# Engineering a nanobody against a baseplate protein: what the interface responds to

The target is a baseplate protein, from the family of parts that build the tail tips of phages and related contractile machines. The sequence may be only one domain of it.

Target sequence: MSEYEEDVKDAIWIVLSTAKGERVMRPDFGCGISDFVFAYINTSTLTLIESTVREALTRWEPRIDLMAVKVSTEQISEGKLSISIDYRVRRTNNQFNLVYPFYLTEGE

The binder is a nanobody (VHH).

Starting binder sequence: QVQLQESGGGLVQPGGSLRLSCAASGDTFSIYRDGWYRQSPGKQRELVATIFDGIATSHVYSVKGRFTISRENAKNAWYLQMNSLKPEDTGVYYCHARDLSRRSSWGQGTQVTVSS

Folding the sequences together gives this model.
């Protein structure tokens, strides 16, 4: 039971941390949030980030139901967005929260 | 091979706080995922919190906003800060590490009791 949930969590991490085009054999795999590096942050950009994450996980991780995707700007002055993802593992019905930090200026 | 040692468990009143620590030793280079599990009386062991490469964190929803996992890379240690503890949080807490060869290492467990 917990191994299944660990595998799902690993897969979510991989989807979020893989930029589209990074995999030569599967260029559409991953998440397009890297497209927002250096983006100006406003309401439209935040909505786009949320939908980008939702699209990637819906497409590449079918074992979950996404309950919420929210972007926190509390640390925006440090150039950091926190992407909070609430999900439920369909088979086990257990719910989890995953927080993925995204740095707007990490491109150096 | 990785050896894990937990500390920080104990008896605490509802609403109280505890900080669990896990120290890793041995061949720690290949660890990519660190975590905490718990086993409540009469239940199966459940995943509580995970941290990936010291970067992304995950928590079971019932502890969201109350528990925070963190890692100190220099010490090969990770922590579970448990605030606003409830009787339902009572159980044995185990630290867990998984390496790139998909091998798991477990601590011996530390008892957390939340009781009025």
């Amino acid at each position: 039971m917990s191994e299944y949930e660990e595998d799902v969590k690993d897969a979510i991490w991989i989807v979020l941390s893989t930029a589209k085009g990074e995999r030569v054999m599967r260029p559409d795999f991953g998440c397009g949030i890297s497209d927002f590096v250096f983006a100006y942050i406003n309401t439209s950009t935040l909505t786009l980030i949320e939908s980008t994450v939702r699209e990637a996980l819906t497409r590449w991780e079918p074992r979950i139901d996404l309950m919420a995707v929210k972007v926190s700007t509390e640390q925006i002055s440090e150039g950091k967005l926190s992407i909070s993802i609430d999900y439920r593992v369909r088979r086990t019905n257990n719910q989890f929260n995953l927080v993925y930090p995204f740095y707007l200026t990490e491109g150096e | 091979q990785v050896q894990l040692q937990e500390s920080g468990g104990g008896l605490v009143q509802p609403g109280g706080s505890l900080r669990l620590s896990c120290a890793a030793s041995g061949d720690t280079f290949s660890i990519y995922r660190d975590g905490w599990y718990r086993q409540s009386p009469g239940k199966q062991r459940e995943l509580v919190a995970t941290i990936f490469d010291g970067i992304a964190t995950s928590h079971v929803y019932s502890v969201k906003g109350r528990f925070t996992i963190s890692r100190e890379n220099a010490k090969n240690a990770w922590y579970l800060q448990m605030n606003s503890l409830k009787p339902e949080d009572t159980g044995v807490y185990y630290c867990h590490a998984r390496d790139l060869s998909r091998r798991s290492s477990w601590g011996q467990g530390t008892q957390v009791t939340v009781s009025s």

The structures here are computed, and so are the effects on binding: plausible, but predictions only. Numbering simply runs along each chain, not by an antibody scheme.

## The site on the target

The site combines a helix and neighboring strands. The helix offers Glu3, Glu6, Lys9, Asp10 and Trp13, a mix of charges with one large aromatic. The strands offer Met67, Ser84, Asp86, Tyr87 and the run from Gln95 to Pro101, and Met1 sits in a loop nearby.

In the starting model, the binder's Arg33 and Arg98 form salt bridges to the helix acids, and its Lys64 pairs with the target's Asp86. CDR2 does much of the rest. Its Thr57 and His59 make backbone hydrogen bonds with target Val99 and Asn97, while Phe52, Ile55 and Ala56 lie against Trp13.

Each step below is compared with the current lead, meaning the best design so far.

## CDR2 between the helix and the strands

The first step puts asparagine in place of Thr57, the CDR2 residue whose backbone hydrogen-bonds with the backbone of target Val99. According to the prediction, this substitution makes the binder much worse at holding the target, so the lead stays as it is. The model can't place the variant with any confidence, so there are no new contacts to read. The old bond is a backbone one, which asparagine can also make, so the contacts leave the loss unexplained.

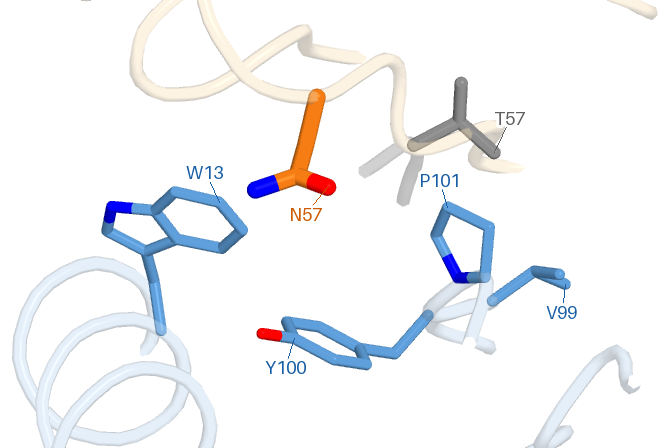
Asparagine in place of Thr57 (new side chain orange, old one gray), laid onto the earlier design's pose, with target residues Trp13, Val99, Tyr100 and Pro101 in blue. In every panel, a dashed line is a polar contact in that particular model; the text counts only contacts that most of the models share.

The next step makes two substitutions: serine in place of Phe29 in CDR1, which has no steady contact with the target, and isoleucine in place of Phe52 in CDR2, which packs against Lys9, Asp10 and Trp13. What happens to predicted binding with the pair is that it goes up, and both are carried forward. Ile52 keeps Lys9 and Trp13 but lets go of Asp10. Elsewhere, Arg98 gains a salt bridge with Asp7, and Tyr32 loses its hydrogen bond to Asp10. A smaller nonpolar side chain may suit Trp13 well, but with two changes at once, neither can claim the credit.

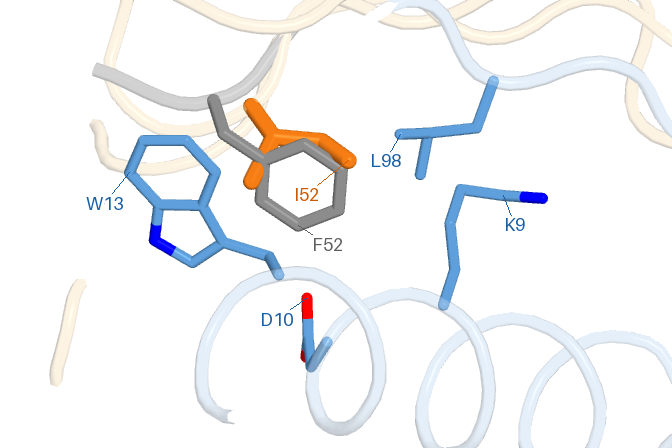
Isoleucine in place of Phe52, with target residues Lys9, Asp10, Trp13 and Leu98.

Leucine in place of Ser58 comes next. Ser58 hydrogen-bonds to Lys9 and to the backbone of Asn97, and packs on Lys9 and Leu98. In the leucine variant, the predicted interaction with the target is strengthened, and the substitution joins the lead. Leu58 gives up those hydrogen bonds and instead packs against Lys9, Tyr87, Phe96 and Leu98. The likely reason is that this largely nonpolar patch rewards a greasy side chain more than a polar one.

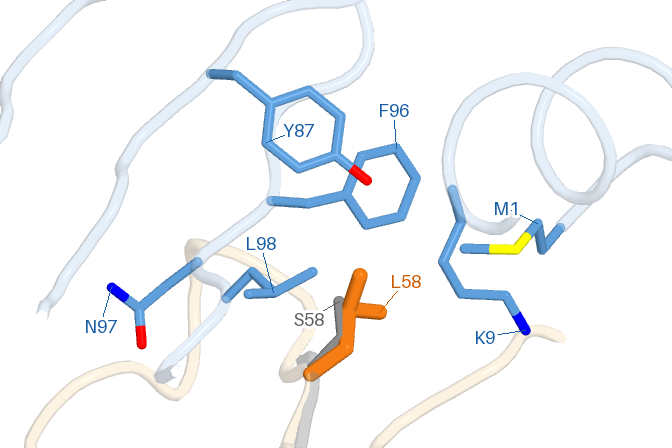
Leucine in place of Ser58, with target residues Met1, Lys9, Tyr87, Phe96, Asn97 and Leu98.

The fourth step places glycine at Asp53, a CDR2 residue that packs on Trp13. According to the prediction, the glycine variant is neither better nor worse at holding the target, and Asp53 stays. Gly53 has only a marginal contact with Trp13, which suggests that the aspartate side chain contributes little here.

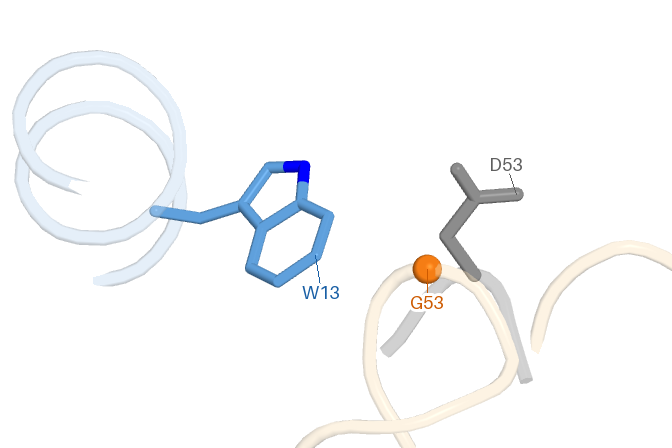
Glycine in place of Asp53, with target residue Trp13.

## Position 58 and the strand edge

Tryptophan now replaces Leu58, which packs on Lys9, Tyr87, Phe96 and Leu98. What happens to predicted binding is that it goes down, and leucine is kept. Trp58 reaches Trp13 and hydrogen-bonds to Tyr87, but loses Phe96. Its greater bulk may fit this patch less well, despite the added contacts.

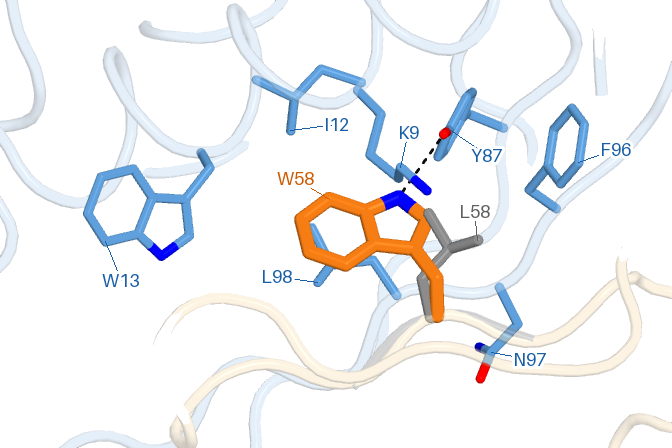
Tryptophan in place of Leu58, with target residues Lys9, Ile12, Trp13, Tyr87, Phe96, Asn97 and Leu98.

Step six pairs phenylalanine in place of Tyr32 with asparagine in place of Thr57. In the current lead, Tyr32 has no steady target contact, while Thr57 still holds its backbone bond with Val99. In this double variant, the predicted interaction is preserved, neither gaining nor losing, and the lead is unchanged. Phe32 packs on Trp13, and Asn57 makes the same backbone bond as threonine did. Asparagine looked very costly in the first step, but here both the lead and the partner substitution differ, so the contrast can't be pinned on either.

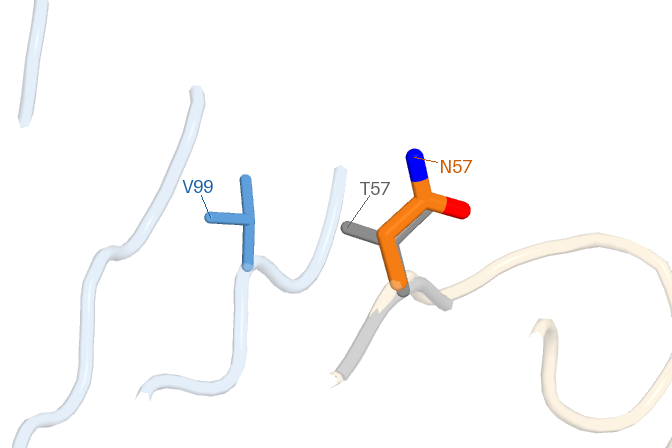
Asparagine in place of Thr57, with target residue Val99.

Asparagine in place of His59 follows. His59 pairs with Asn97 through a backbone hydrogen bond. According to the prediction, the change leaves the binder no better or worse at holding the target, and His59 remains. Asn59 keeps the backbone bond and adds another hydrogen bond to Asn97. That extra bond brings no visible gain, perhaps because the backbone pairing matters more than the side chain.

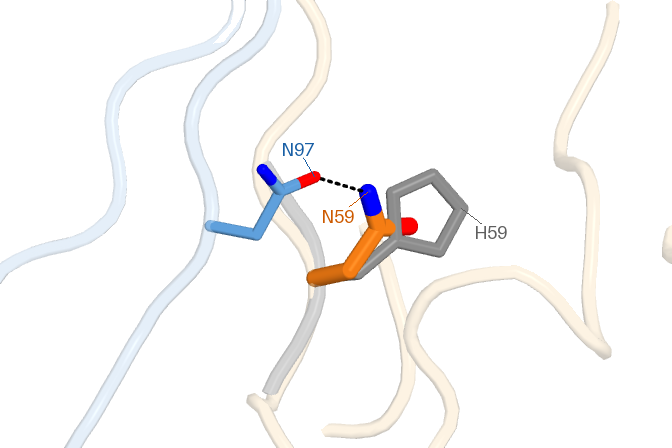
Asparagine in place of His59, with target residue Asn97.

Step eight turns to Ala56, a small residue resting on Trp13, and replaces it with valine. What happens to predicted binding is that it drops sharply, so alanine stays. Val56 actually touches more of the target: Trp13, Leu98 and Tyr100. The likely problem is size, with the extra bulk crowding a tight spot.

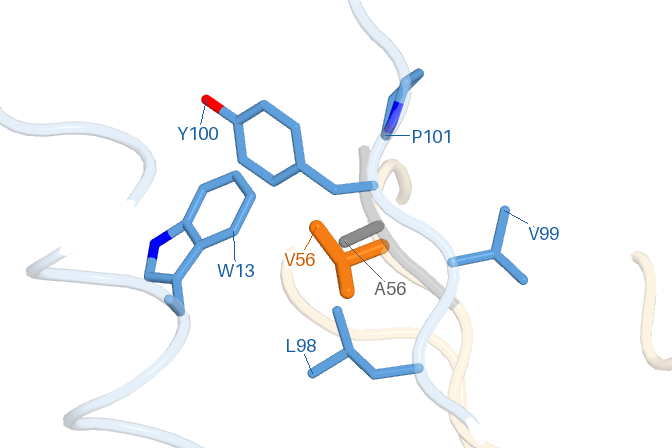
Valine in place of Ala56, with target residues Trp13, Leu98, Val99, Tyr100 and Pro101.

Back at position 58, alanine replaces Leu58 and its packing on Lys9, Tyr87, Phe96 and Leu98. In the alanine variant, the predicted interaction is weakened, and leucine is retained. Ala58 still meets Lys9 and Leu98 but no longer Tyr87 or Phe96, as expected of a side chain too short to cover the patch.

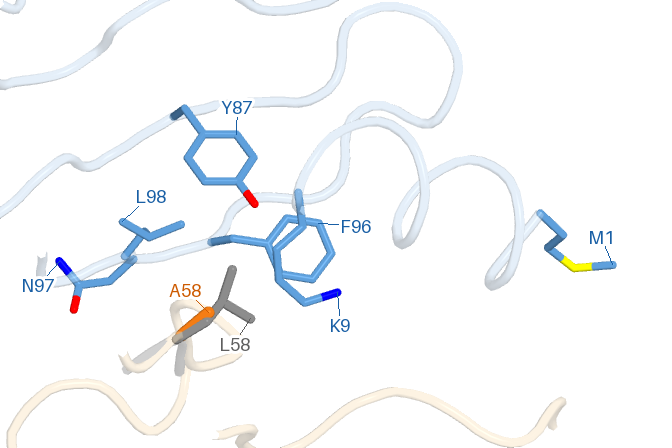
Alanine in place of Leu58, with target residues Met1, Lys9, Tyr87, Phe96, Asn97 and Leu98.

## The rest of the CDR2 surface

Proline in place of Thr50 is next. Thr50 makes only slight contact with Lys9. According to the prediction, proline makes the binder much worse at holding the target, and the lead keeps threonine. No reliable placement comes out of the model. Since so little contact was at stake, the cause may be proline's rigidity disturbing the binder's own backbone.

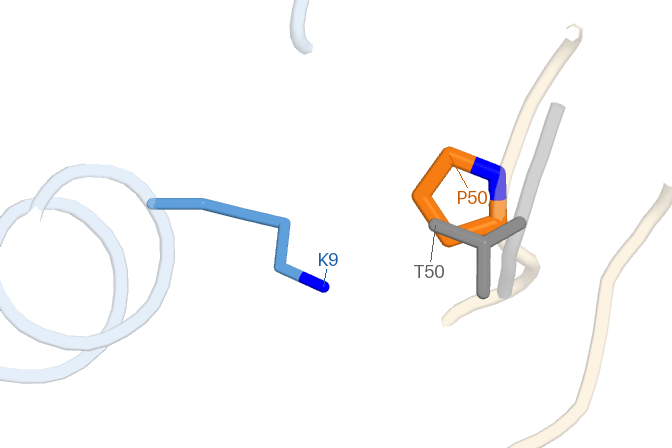
Proline in place of Thr50, laid onto the earlier design's pose, with target residue Lys9.

Tyrosine then takes the place of Ala56, again starting from alanine's packing on Trp13. What happens to predicted binding is a steep fall, and the substitution is dropped. Tyr56 packs on Trp13 and Leu98, while Ile52 and Asp53 both lose their contact with Trp13. The large ring probably displaces its neighbors.

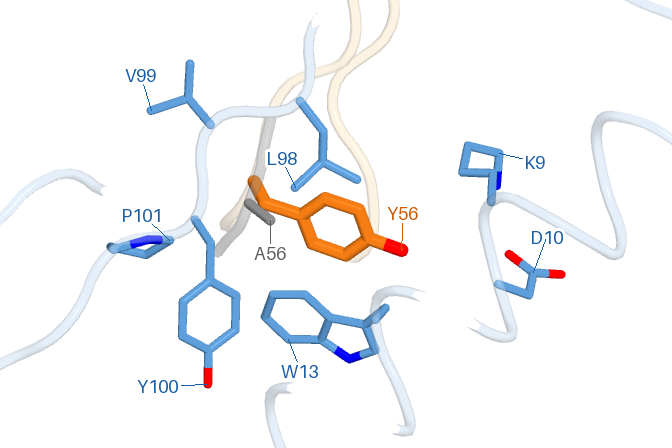
Tyrosine in place of Ala56, with target residues Lys9, Asp10, Trp13, Leu98, Val99, Tyr100 and Pro101.

Another double step combines tryptophan in place of Ala56, which packs on Trp13, with leucine in place of His59, which holds the backbone bond to Asn97. In this variant, the predicted interaction is badly weakened, and neither change is kept. Trp56 covers Trp13, Leu98 and Tyr100, but Ile52, Asp53 and Ile55 all lose Trp13. Leu59 keeps its backbone bond. Crowding at position 56 is a plausible cause, though the pair can't be separated.

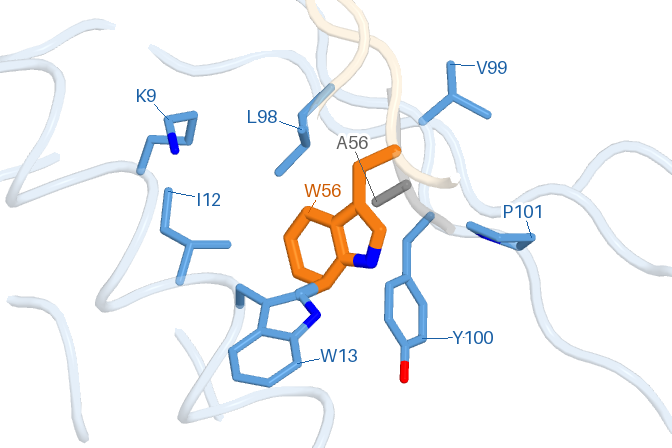
Tryptophan in place of Ala56, with target residues Lys9, Ile12, Trp13, Leu98, Val99, Tyr100 and Pro101.

Glycine in place of Ile55 removes a side chain that packs on Trp13 and Pro101. According to the prediction, the glycine variant is better at holding the target, and it becomes the current lead. Gly55 has just a faint contact with Pro101. The contacts alone don't explain a gain from losing packing.

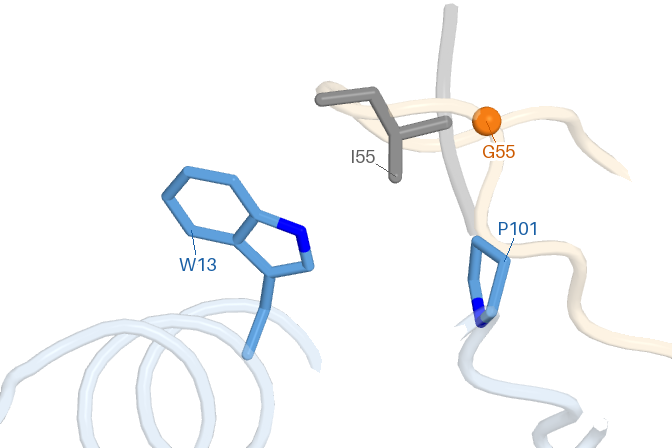
Glycine in place of Ile55, with target residues Trp13 and Pro101.

Phenylalanine in place of Leu58 tests the patch again. In the current lead, leucine packs on Met1, Lys9, Tyr87, Phe96 and Leu98. What happens to predicted binding is that it goes down by a large margin, and leucine stays. Phe58 holds only Lys9, and Ile52 loses both Lys9 and Leu98. The bulkier ring seems not to fit where leucine does.

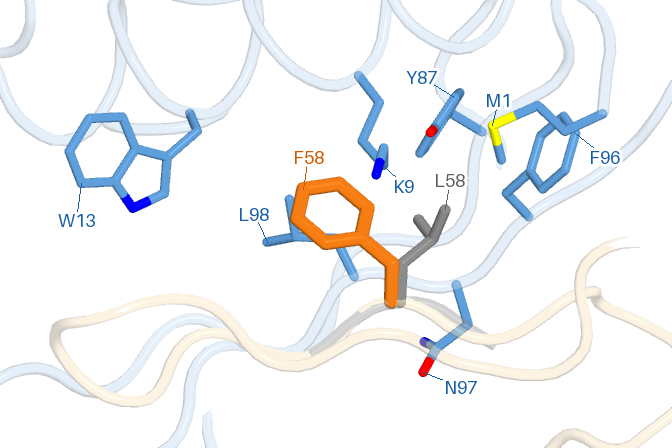
Phenylalanine in place of Leu58, with target residues Met1, Lys9, Trp13, Tyr87, Phe96, Asn97 and Leu98.

## CDR1 and the helix charges

Serine in place of Arg33 removes salt bridges to Glu6 and Asp10, along with a positive charge sitting close to Lys9. In the serine variant, the predicted interaction is preserved, and the lead keeps arginine. Ser33 hydrogen-bonds to Lys9, Tyr32 to Asp10 and Tyr37 to Glu6. These new polar contacts may make up for the lost salt bridges.

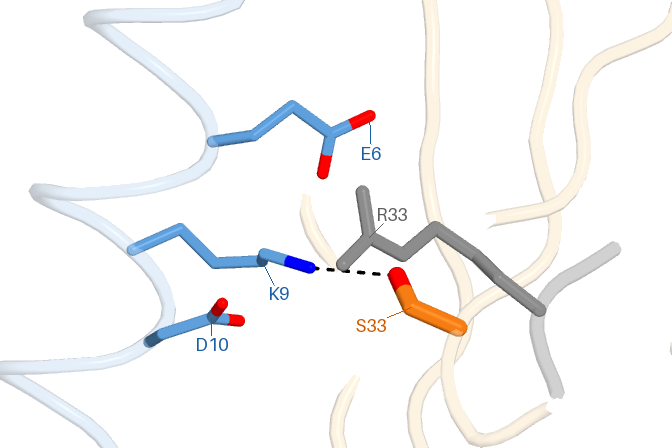
Serine in place of Arg33, with target residues Glu6, Lys9 and Asp10.

Tyrosine in place of Arg33 gives up the same salt bridges and the same closeness to Lys9. According to the prediction, it makes the binder no better or worse at holding the target, and arginine stays. Tyr33 only grazes Lys9 and Asp10. Perhaps arginine's attraction to the acids is largely offset by its repulsion from Lys9.

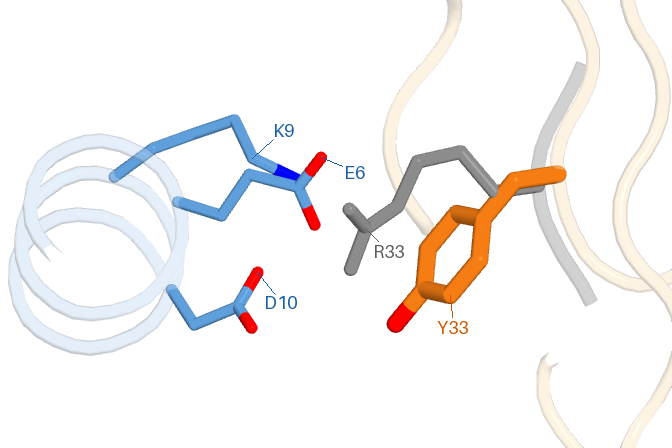
Tyrosine in place of Arg33, with target residues Glu6, Lys9 and Asp10.

## The overall best design

The best design is the lead from the Ile55 step. It carries Ser29, Ile52, Gly55 and Leu58, and is predicted to bind far better than the starting nanobody.

Final binder sequence: QVQLQESGGGLVQPGGSLRLSCAASGDTSSIYRDGWYRQSPGKQRELVATIIDGGATLHVYSVKGRFTISRENAKNAWYLQMNSLKPEDTGVYYCHARDLSRRSSWGQGTQVTVSS

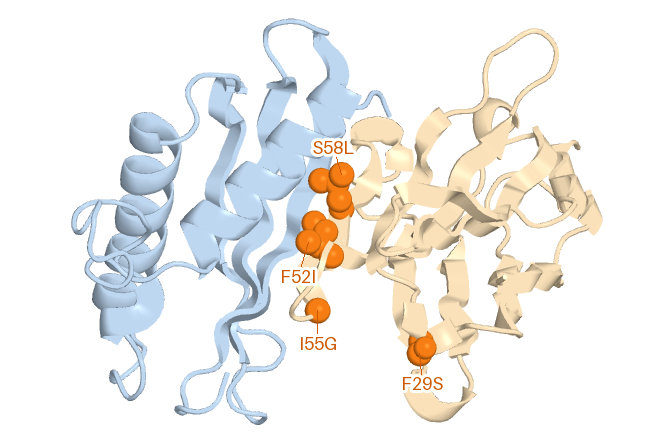
The whole final complex, target pale blue and binder pale orange, with the side chains that differ from the start as orange spheres.

## What this target wants from a binder

The predictions favor a CDR2 that lies closely along the strand from Gln95 to Pro101 while touching Trp13 on the helix. Position 58 matters most clearly: it wants a mid-sized nonpolar side chain, and leucine comes out ahead of serine, alanine, phenylalanine and tryptophan. Position 56 wants to stay small. Valine and tyrosine each cost a lot there, and tryptophan does too, though it was tried only alongside a change at 59.

Isoleucine at 52 suits the Lys9 and Trp13 surface, but its benefit is not separated from that of serine at 29. Glycine is favored at 55, for reasons the contacts don't show. Proline at 50 is best avoided.

Backbone pairing at 57, 59 and 61 runs through the final model and looks worth preserving. Asparagine is tolerated at 59, but its record at 57 is mixed. The side chains at 33 and 53 appear flexible, so salt bridges to the helix acids look optional at 33. The broader lesson is that more contacts don't guarantee a better prediction: shape and size at the CDR2 surface seem to count for more.